# Fitting a nanobody to a resolvase domain

Our starting design is a 114-residue nanobody, modelled against the N-terminal domain of a resolvase from Pseudomonadota. All the structures and binding effects here come from computation rather than measurement.

Target: MANQRIGYVRVSSLNQNPERQLDGIKLDKVFTDKASARNTNRPQLQAALNHIRSGDTLIVHSMDRLARNVEDMVKLVREMNDRGVSVNSLRRI

Starting nanobody: QVQLVETGGGLVQPGGSLRLSCTASGFTGNIDLMTWYRQAPGKQRELVAVIFTRTPDTNYTDSVRGRFTISRDNTKNMVYLQMNSLKPEDTAVYYCNVNSPNSWGQGTQVTVSS

Backbone model:
């Protein structure tokens, strides 16, 4: 069974190391989007979703990196779960 | 066999508080998301809040952020919605939902009336 751990990172273009957001986690591949005030697209998230397969885990720093609003985030997580993909975050309270 | 039961609804004045509960039973698989939705008369059902079962994440729609708190019992498939600073626009039937197998309860009526 494929059990890849796929990271997704969304960062501003300044003062951020995308690999550092997921430091300490074994990942097979990482997809990174750069955010700006003018660009709300997530092309690397879409690439991650096209890469990922049933049994894989999508790992993000926090769930809010997946979408701009909670409705889209819930839809995305439901779609992933329907495909047999787990979505985990590293966020601590 | 899968059962979701919402309780805790009622009539309350603006500014008041209510605590909703959802009891989940009969599940044989993983429950990854637990959510609250609401539906006012003549409107579409809308998401209110979400809690993730495997991580400590919660989230809310903008209209309730800062006023509502979703939580769950770590030992059971129970989810709660603490609703503070209630407004007339919060009047709706509130539904609990689980992500997989996408089950719905019967709902509980919340009425906020001056």
């Amino acid at each position: 069974m494929a059990n890849q751990r796929i990271g997704y990172v969304r960062v501003s273009s300044l003062n951020q190391n995308p690999e550092r957001q997921l430091d300490g986690i074994k990942l097979d591949k990482v997809f990174t989007d750069k955010a700006s005030a003018r660009n709300t697209n997530r092309p690397q998230l879409q690439a991650a979703l096209n890469h990922i397969r049933s049994g894989d885990t999508l790992i993000v720093h926090s769930m809010d990196r997946l979408a701009r609003n909670v409705e889209d985030m819930v839809k995305l997580v439901r779609e992933m779960n329907d495909r047999g993909v787990s979505v985990n975050s590293l966020r601590r309270i | 066999q899968v059962q979701l039961v919402e309780t805790g609804g009622g009539l309350v004045q603006p500014g008041g508080s209510l605590r909703l509960s959802c009891t989940a039973s009969g599940f044989t698989g993983n429950i990854d998301l637990m959510t609250w939705y609401r539906q006012a008369p003549g409107k579409q059902r809308e998401l209110v809040a979400v809690i993730f079962t495997r991580t400590p994440d919660t989230n809310y729609t903008d209209s309730v952020r800062g006023r509502f708190t979703i939580s769950r019992d770590n030992t059971k498939n129970m989810v709660y919605l603490q609703m503070n600073s209630l407004k007339p626009e919060d009047t709706a039937v509130y539904y609990c939902n689980v992500n997989s197998p996408n089950s719905w309860g019967q709902g509980t009526q919340v009425t906020v009336s001056s």

Residues are numbered sequentially along each chain, not by an antibody scheme.

The nanobody lies along a target helix. Its L47, V50, N59 and L33 cover a hydrophobic stripe formed by the target's V70, V74 and V77, and its F52 sits against M63, M73 and V77. Hydrogen bonds flank this stripe: the binder's T61 pairs with E71, Y37 and N97 with R78, and D32 and N99 with N81. The CDR2 loop reaches a neighbouring strand and loop, where T55 and D57 meet the target's S89 and P56 rests on I93.

Each mutant is built on the best design so far and compared with it. Replacements are always in the binder.

## 1. L33->F + N59->Q

L33 in CDR1 rests on the target's V77, and N59 in CDR2 on V70. With both enlarged, the mutant ranks about level with the start, so we keep the start. F33 spreads across V74, V77 and R78, while Q59 adds M73. There seems to be room for this extra bulk, but no net reward for it.

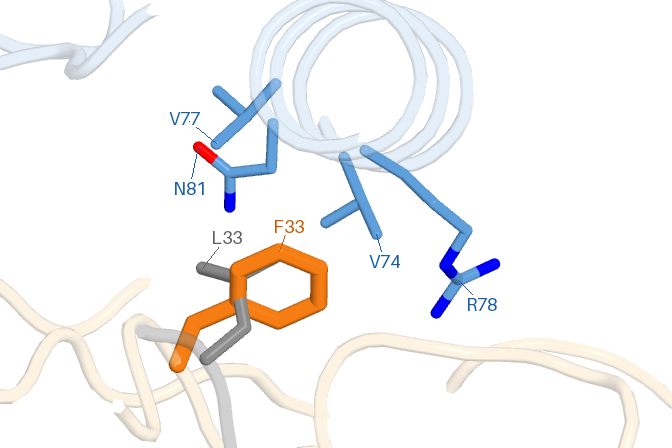
L33->F near the target's V74, V77, R78 and N81, with the old side chain gray, the new one orange and target residues blue. Here and below, any dashes link polar atoms that lie close in one sampled model; the discussion ignores those that don't recur across predictions.

## 2. N59->V

Here N59, the neighbour of the target's V70, becomes a small hydrophobic residue. The prediction hardly moves, and the start stays. V59 leans on the same V70, and the binder's D32 and L33 pick up contacts elsewhere. Position 59 apparently accepts either a polar or a nonpolar side chain of modest size.

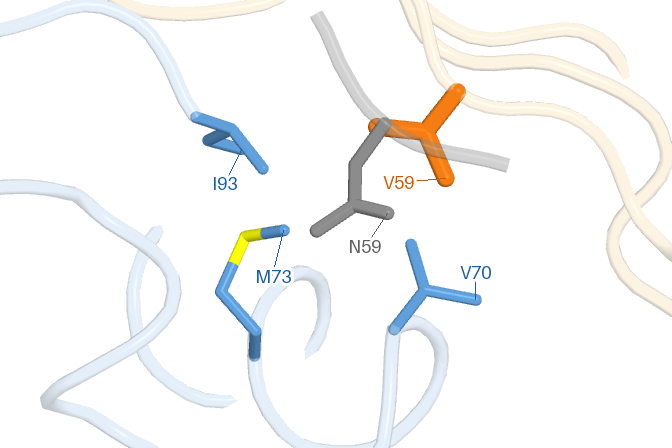
N59->V beside the target's V70, M73 and I93.

## 3. N59->W + N97->S

N59 lies against the target's V70, and N97 in CDR3 hydrogen-bonds to R78. This mutant comes out far behind in the prediction and is dropped. It cannot be placed reliably on the target, so its contacts are unknown. Tryptophan may crowd the helix, or serine may fall short of R78, and the two effects cannot be separated.

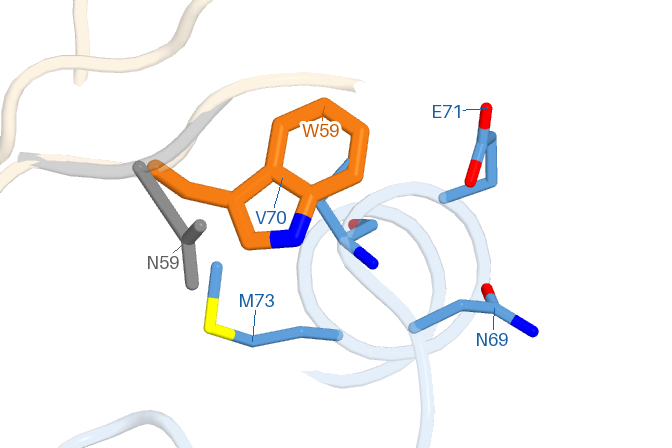
N59->W laid onto the earlier design's pose, with the target's N69, V70, E71 and M73.

## 4. R54->N

R54 in CDR2 only grazes S86 and N88 on the target's strand. Asparagine makes no clear difference to predicted binding and is not kept. N54 does form a hydrogen bond with N88, but an exposed bond may do little more than replace one with water.

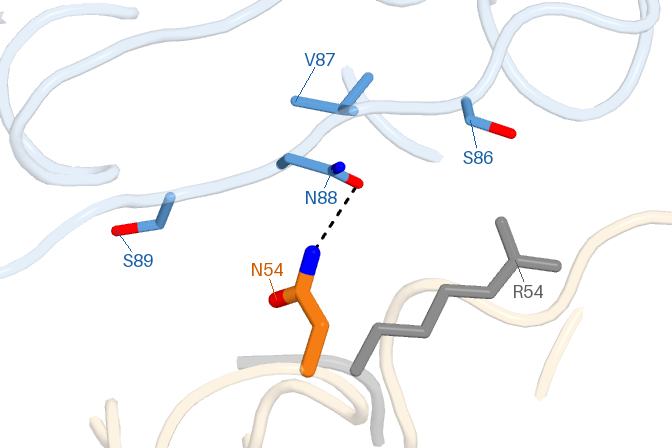
R54->N next to the target's S86, V87, N88 and S89.

## 5. T55->S + D57->E

In CDR2, T55 sits against the target's S89, while D57 touches M63 and hydrogen-bonds to S89. The pair is predicted to bind more tightly and becomes the best design so far.

S55 makes only light contact with M63 and S89. E57 keeps the bond to S89, adds one to the backbone of M63, and lies against S62, M63 and R91. Glutamate is one carbon longer than aspartate, which plausibly lets it reach these partners, although this mutant alone cannot divide the credit.

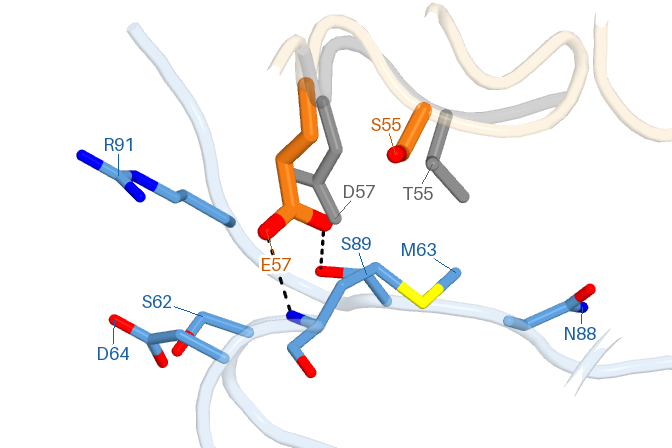
T55->S + D57->E among the target's S62, M63, D64, N88, S89 and R91.

## 6. D32->L + P101->V

D32 in CDR1 hydrogen-bonds to the target's N81, and P101 in CDR3 just brushes R78. Together the replacements are expected to hurt, and we leave them out. L32 touches V77 and N81 but has no polar group on its side chain, while V101 makes no lasting contact. The lost bond to N81 is a likely cost, though removing proline could also matter.

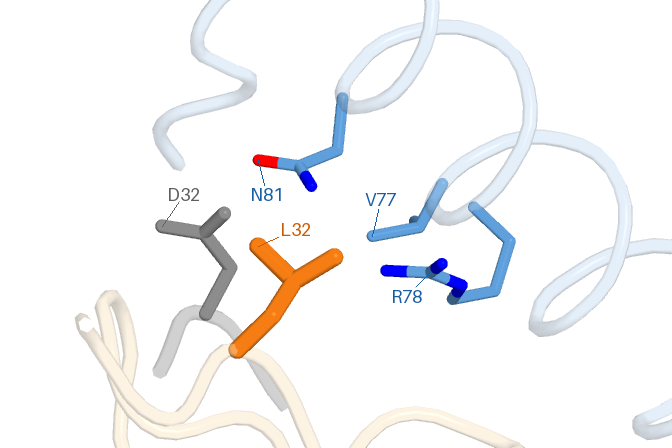
D32->L near the target's V77, R78 and N81.

## 7. V50->N

V50, at the base of CDR2, presses on the target's V74. With asparagine there, the nanobody is predicted to bind far more weakly, so valine stays. No dependable pose emerges for the mutant. The two side chains are similar in size, which points to polarity: an amide buried against the hydrophobic stripe would give up water with few bonding partners in return.

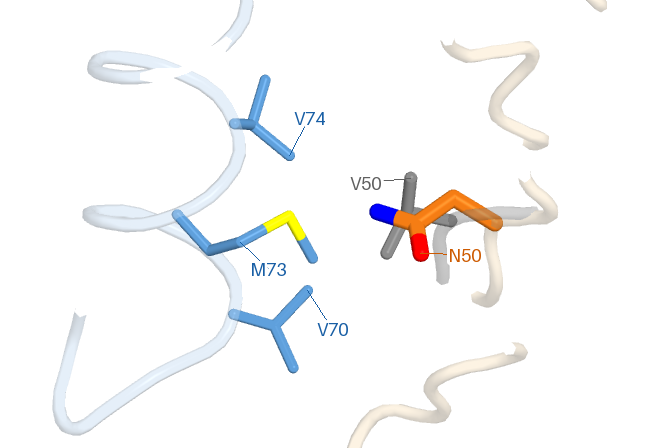
V50->N facing the target's V70, M73 and V74.

## 8. F52->Y + P101->A

F52 in CDR2 nestles against the target's M63, M73 and V77, whereas P101 has only its glancing contact with R78. The mutant is inferior by the score and is set aside. Y52 retains both methionines but loses V77, and A101 has no stable partner. Tyrosine's hydroxyl may fit poorly in this greasy patch, though the proline replacement could share the blame.

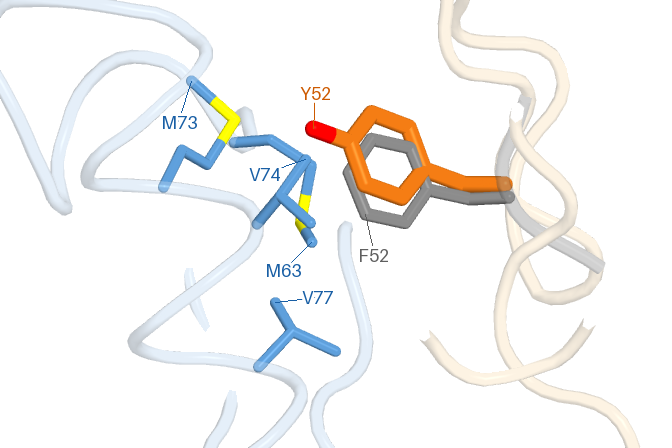
F52->Y with the target's M63, M73, V74 and V77.

## 9. D32->N + R54->Q

D32 is hydrogen-bonded to the target's N81, and R54 skims S86, V87 and N88. This combination comes out ahead in the prediction, and both replacements carry forward.

N32 keeps the bond to N81 and adds one to the backbone of V87. Unlike aspartate, an amide can donate a hydrogen bond to a backbone carbonyl, which may explain the gain. Q54 also settles against N88, and the binder's S55 now bonds to the side chain and backbone of S89, while P56 leaves I93. Either replacement, or both, could be responsible.

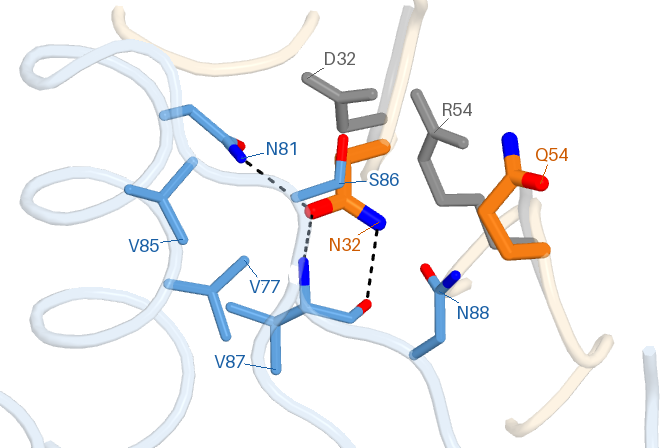
D32->N + R54->Q near the target's V77, N81, V85, S86, V87 and N88.

## 10. P101->E

P101 now rests against the target's R78, and the replacement brings in a negative charge. The ranking is essentially unchanged, so proline remains. E101 forms no persistent contact, even with arginine nearby. Elsewhere the binder's T35 gains a bond to R78 and S55 loses one to S89. Position 101 seems to contribute little.

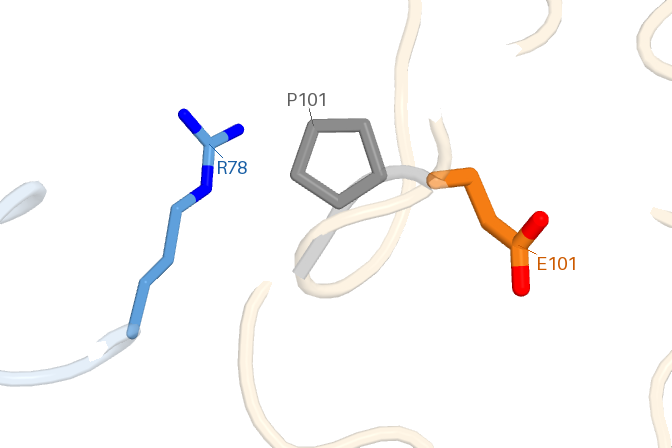
P101->E beside the target's R78.

## 11. L33->I

L33 lies over the target's V77 and R78. Its isomer isoleucine ties with it in the prediction and is not adopted. I33 touches the same two residues. Taken with the earlier phenylalanine, this suggests that the exact shape of the hydrophobic side chain matters little here.

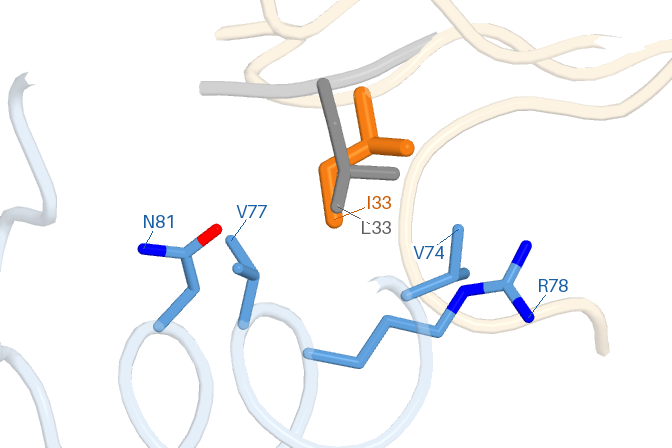
L33->I over the target's V74, V77, R78 and N81.

## 12. P56->G

P56 in CDR2 no longer has a consistent contact with the target. Glycine here is expected to help, and this mutant takes over as the best design so far.

G56 itself only brushes I93, but its neighbours rearrange. S55 trades its bonds to S89 for a backbone-to-backbone bond with I93, Q54 bonds to the backbone of S89, and E57 gains contact with I93. Proline restricts the backbone, so glycine probably frees the loop to fit the target more closely.

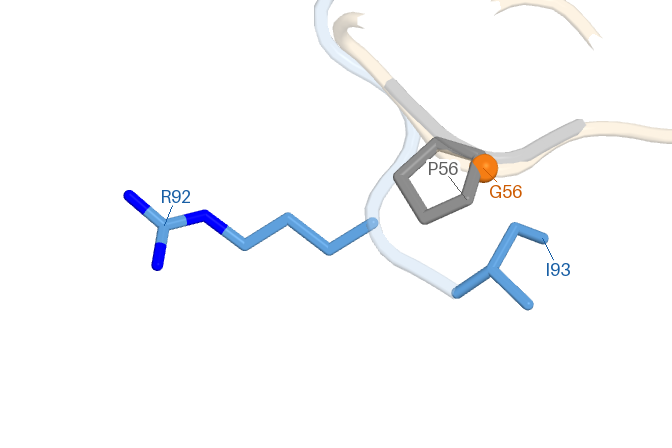
P56->G near the target's R92 and I93.

## 13. N99->G + S100->E

In CDR3, N99 touches the target's N81 and bonds through its backbone to R78, while S100 touches R78 and bonds to D82. Predicted binding stays about the same, and neither replacement is kept. Both positions lose their hold on the target, and N32 loses its bond to V87. A regained bond from the binder's N97 to R78 may partly compensate.

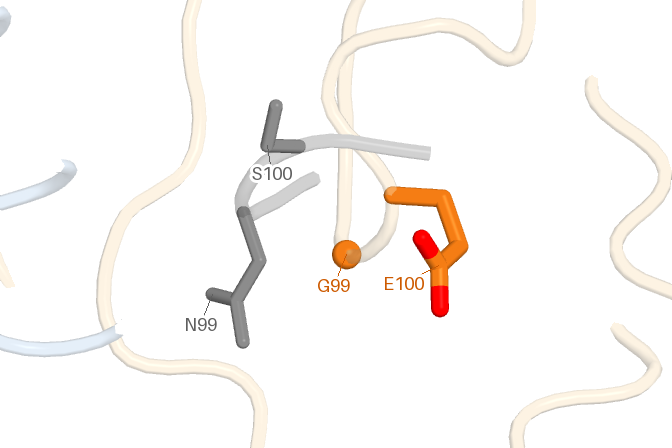
N99->G + S100->E, with the old binder laid onto the new pose and no target residue close enough to draw.

## 14. N30->G

N30 in CDR1 makes a faint contact with the target's S86. Removing its side chain is neutral in the prediction, so we keep asparagine. G30 has no regular contact, which fits a position on the fringe of the interface.

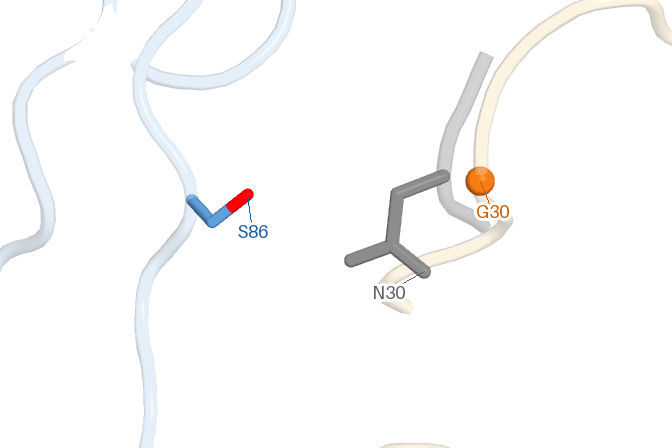
N30->G near the target's S86.

## 15. F52->G + S100->G

F52 covers the target's M63, M73 and V77, and S100 meets R78 and D82. The double glycine mutant ranks much lower and is discarded. G52 loses the whole patch, G100 scarcely reaches R78, and Q54 loses its bond to S89. Since giving up the contacts of S100 was tolerated in mutant 13, the missing aromatic ring is the likelier cause.

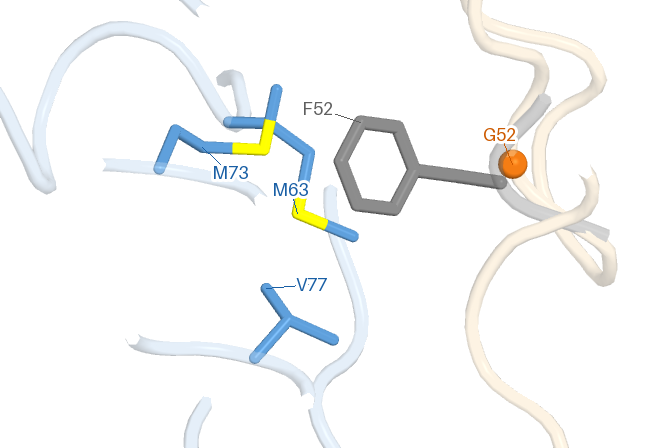
F52->G opposite the target's M63, M73 and V77.

## 16. F52->V + Q54->L

The same F52 patch is changed along with Q54, which lies on the target's N88 and bonds to the backbone of S89. Binding is predicted to be weaker, and neither replacement survives. V52 reaches only M63, and L54 keeps N88 but loses the bond. The bonds from Y37 to R78 and from S55 to I93 also disappear. Valine is probably too small for the patch, although leucine may add to the loss.

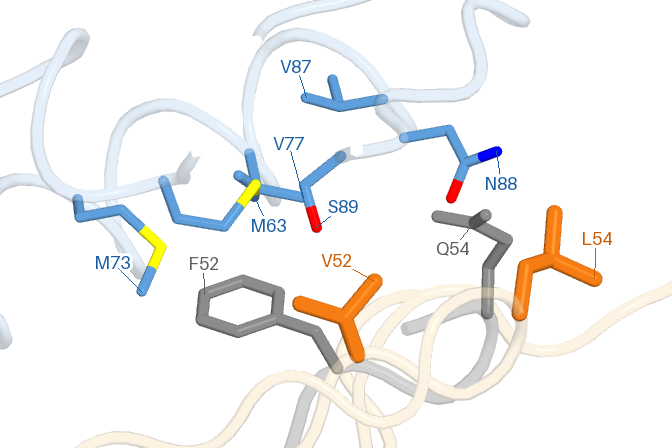
F52->V + Q54->L with the target's M63, M73, V77, V87, N88 and S89.

## 17. S100->E

This time S100, which touches the target's R78 and bonds to D82, is replaced alone. The mutant comes out neither ahead nor behind, so serine stays. E100 finds no steady partner, and the contacts of N32 with V87 and N99 with N81 lapse. The contacts do not explain why these losses cost so little.

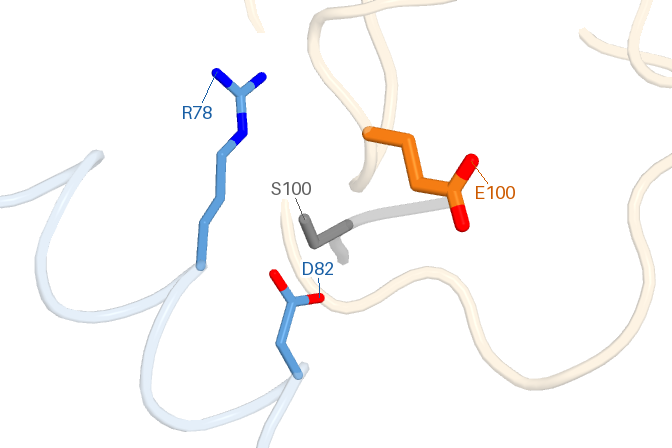
S100->E near the target's R78 and D82.

## 18. E57->D

E57 touches the target's S62, M63, R91 and I93, and hydrogen-bonds to S89 and the backbone of M63. Returning to aspartate is expected to hurt, so glutamate is retained. D57 loses both bonds and only skirts M63, S89, R91 and I93, while the binder's S55 lets go of the I93 backbone. The charge is identical, so reach is the likely difference, supporting a role for E57 in mutant 5.

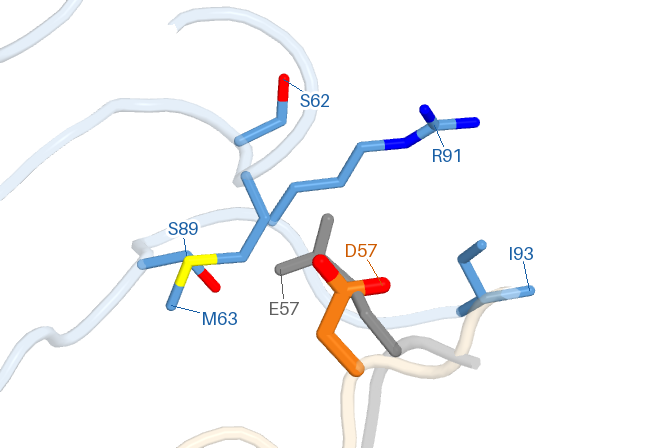
E57->D among the target's S62, M63, S89, R91 and I93.

## What this target wants

The best design overall is mutant 12, carrying D32->N + R54->Q + T55->S + P56->G + D57->E. It ranks far higher than the start, and its interface is predicted with confidence.

Final nanobody: QVQLVETGGGLVQPGGSLRLSCTASGFTGNINLMTWYRQAPGKQRELVAVIFTQSGETNYTDSVRGRFTISRDNTKNMVYLQMNSLKPEDTAVYYCNVNSPNSWGQGTQVTVSS

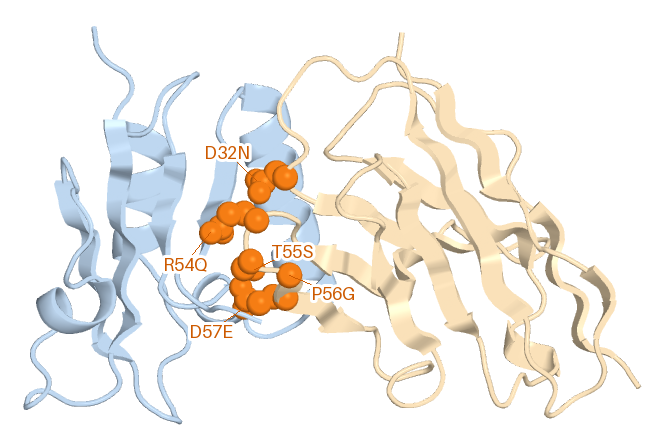
The final complex, with the target pale blue, the binder pale orange and the side chains that differ from the start as orange spheres.

The predictions favor a hydrophobic centre over the target's M63, V70, M73, V74 and V77. The binder's position 50 suits a nonpolar residue such as valine, and position 52 appears to want phenylalanine, though it was never changed alone. Positions 33 and 59 are more forgiving. L47 on the stripe and Y37 at R78 also carry contacts but were not varied.

Around that centre, they favor polar groups that reach the target's backbone: asparagine at 32 for N81 and V87, glutamine at 54 for S89, and the long glutamate at 57 for M63 and S89. Glycine at 56 appears to let S55 pair with I93. Positions 30 and 99 to 101 seem to offer little, even with an added negative charge near R78.

By these predictions, avoid asparagine at 50, proline at 56 and aspartate at 57. Be wary too of tyrosine or small residues at 52, leucine at 32, and tryptophan at 59 combined with serine at 97.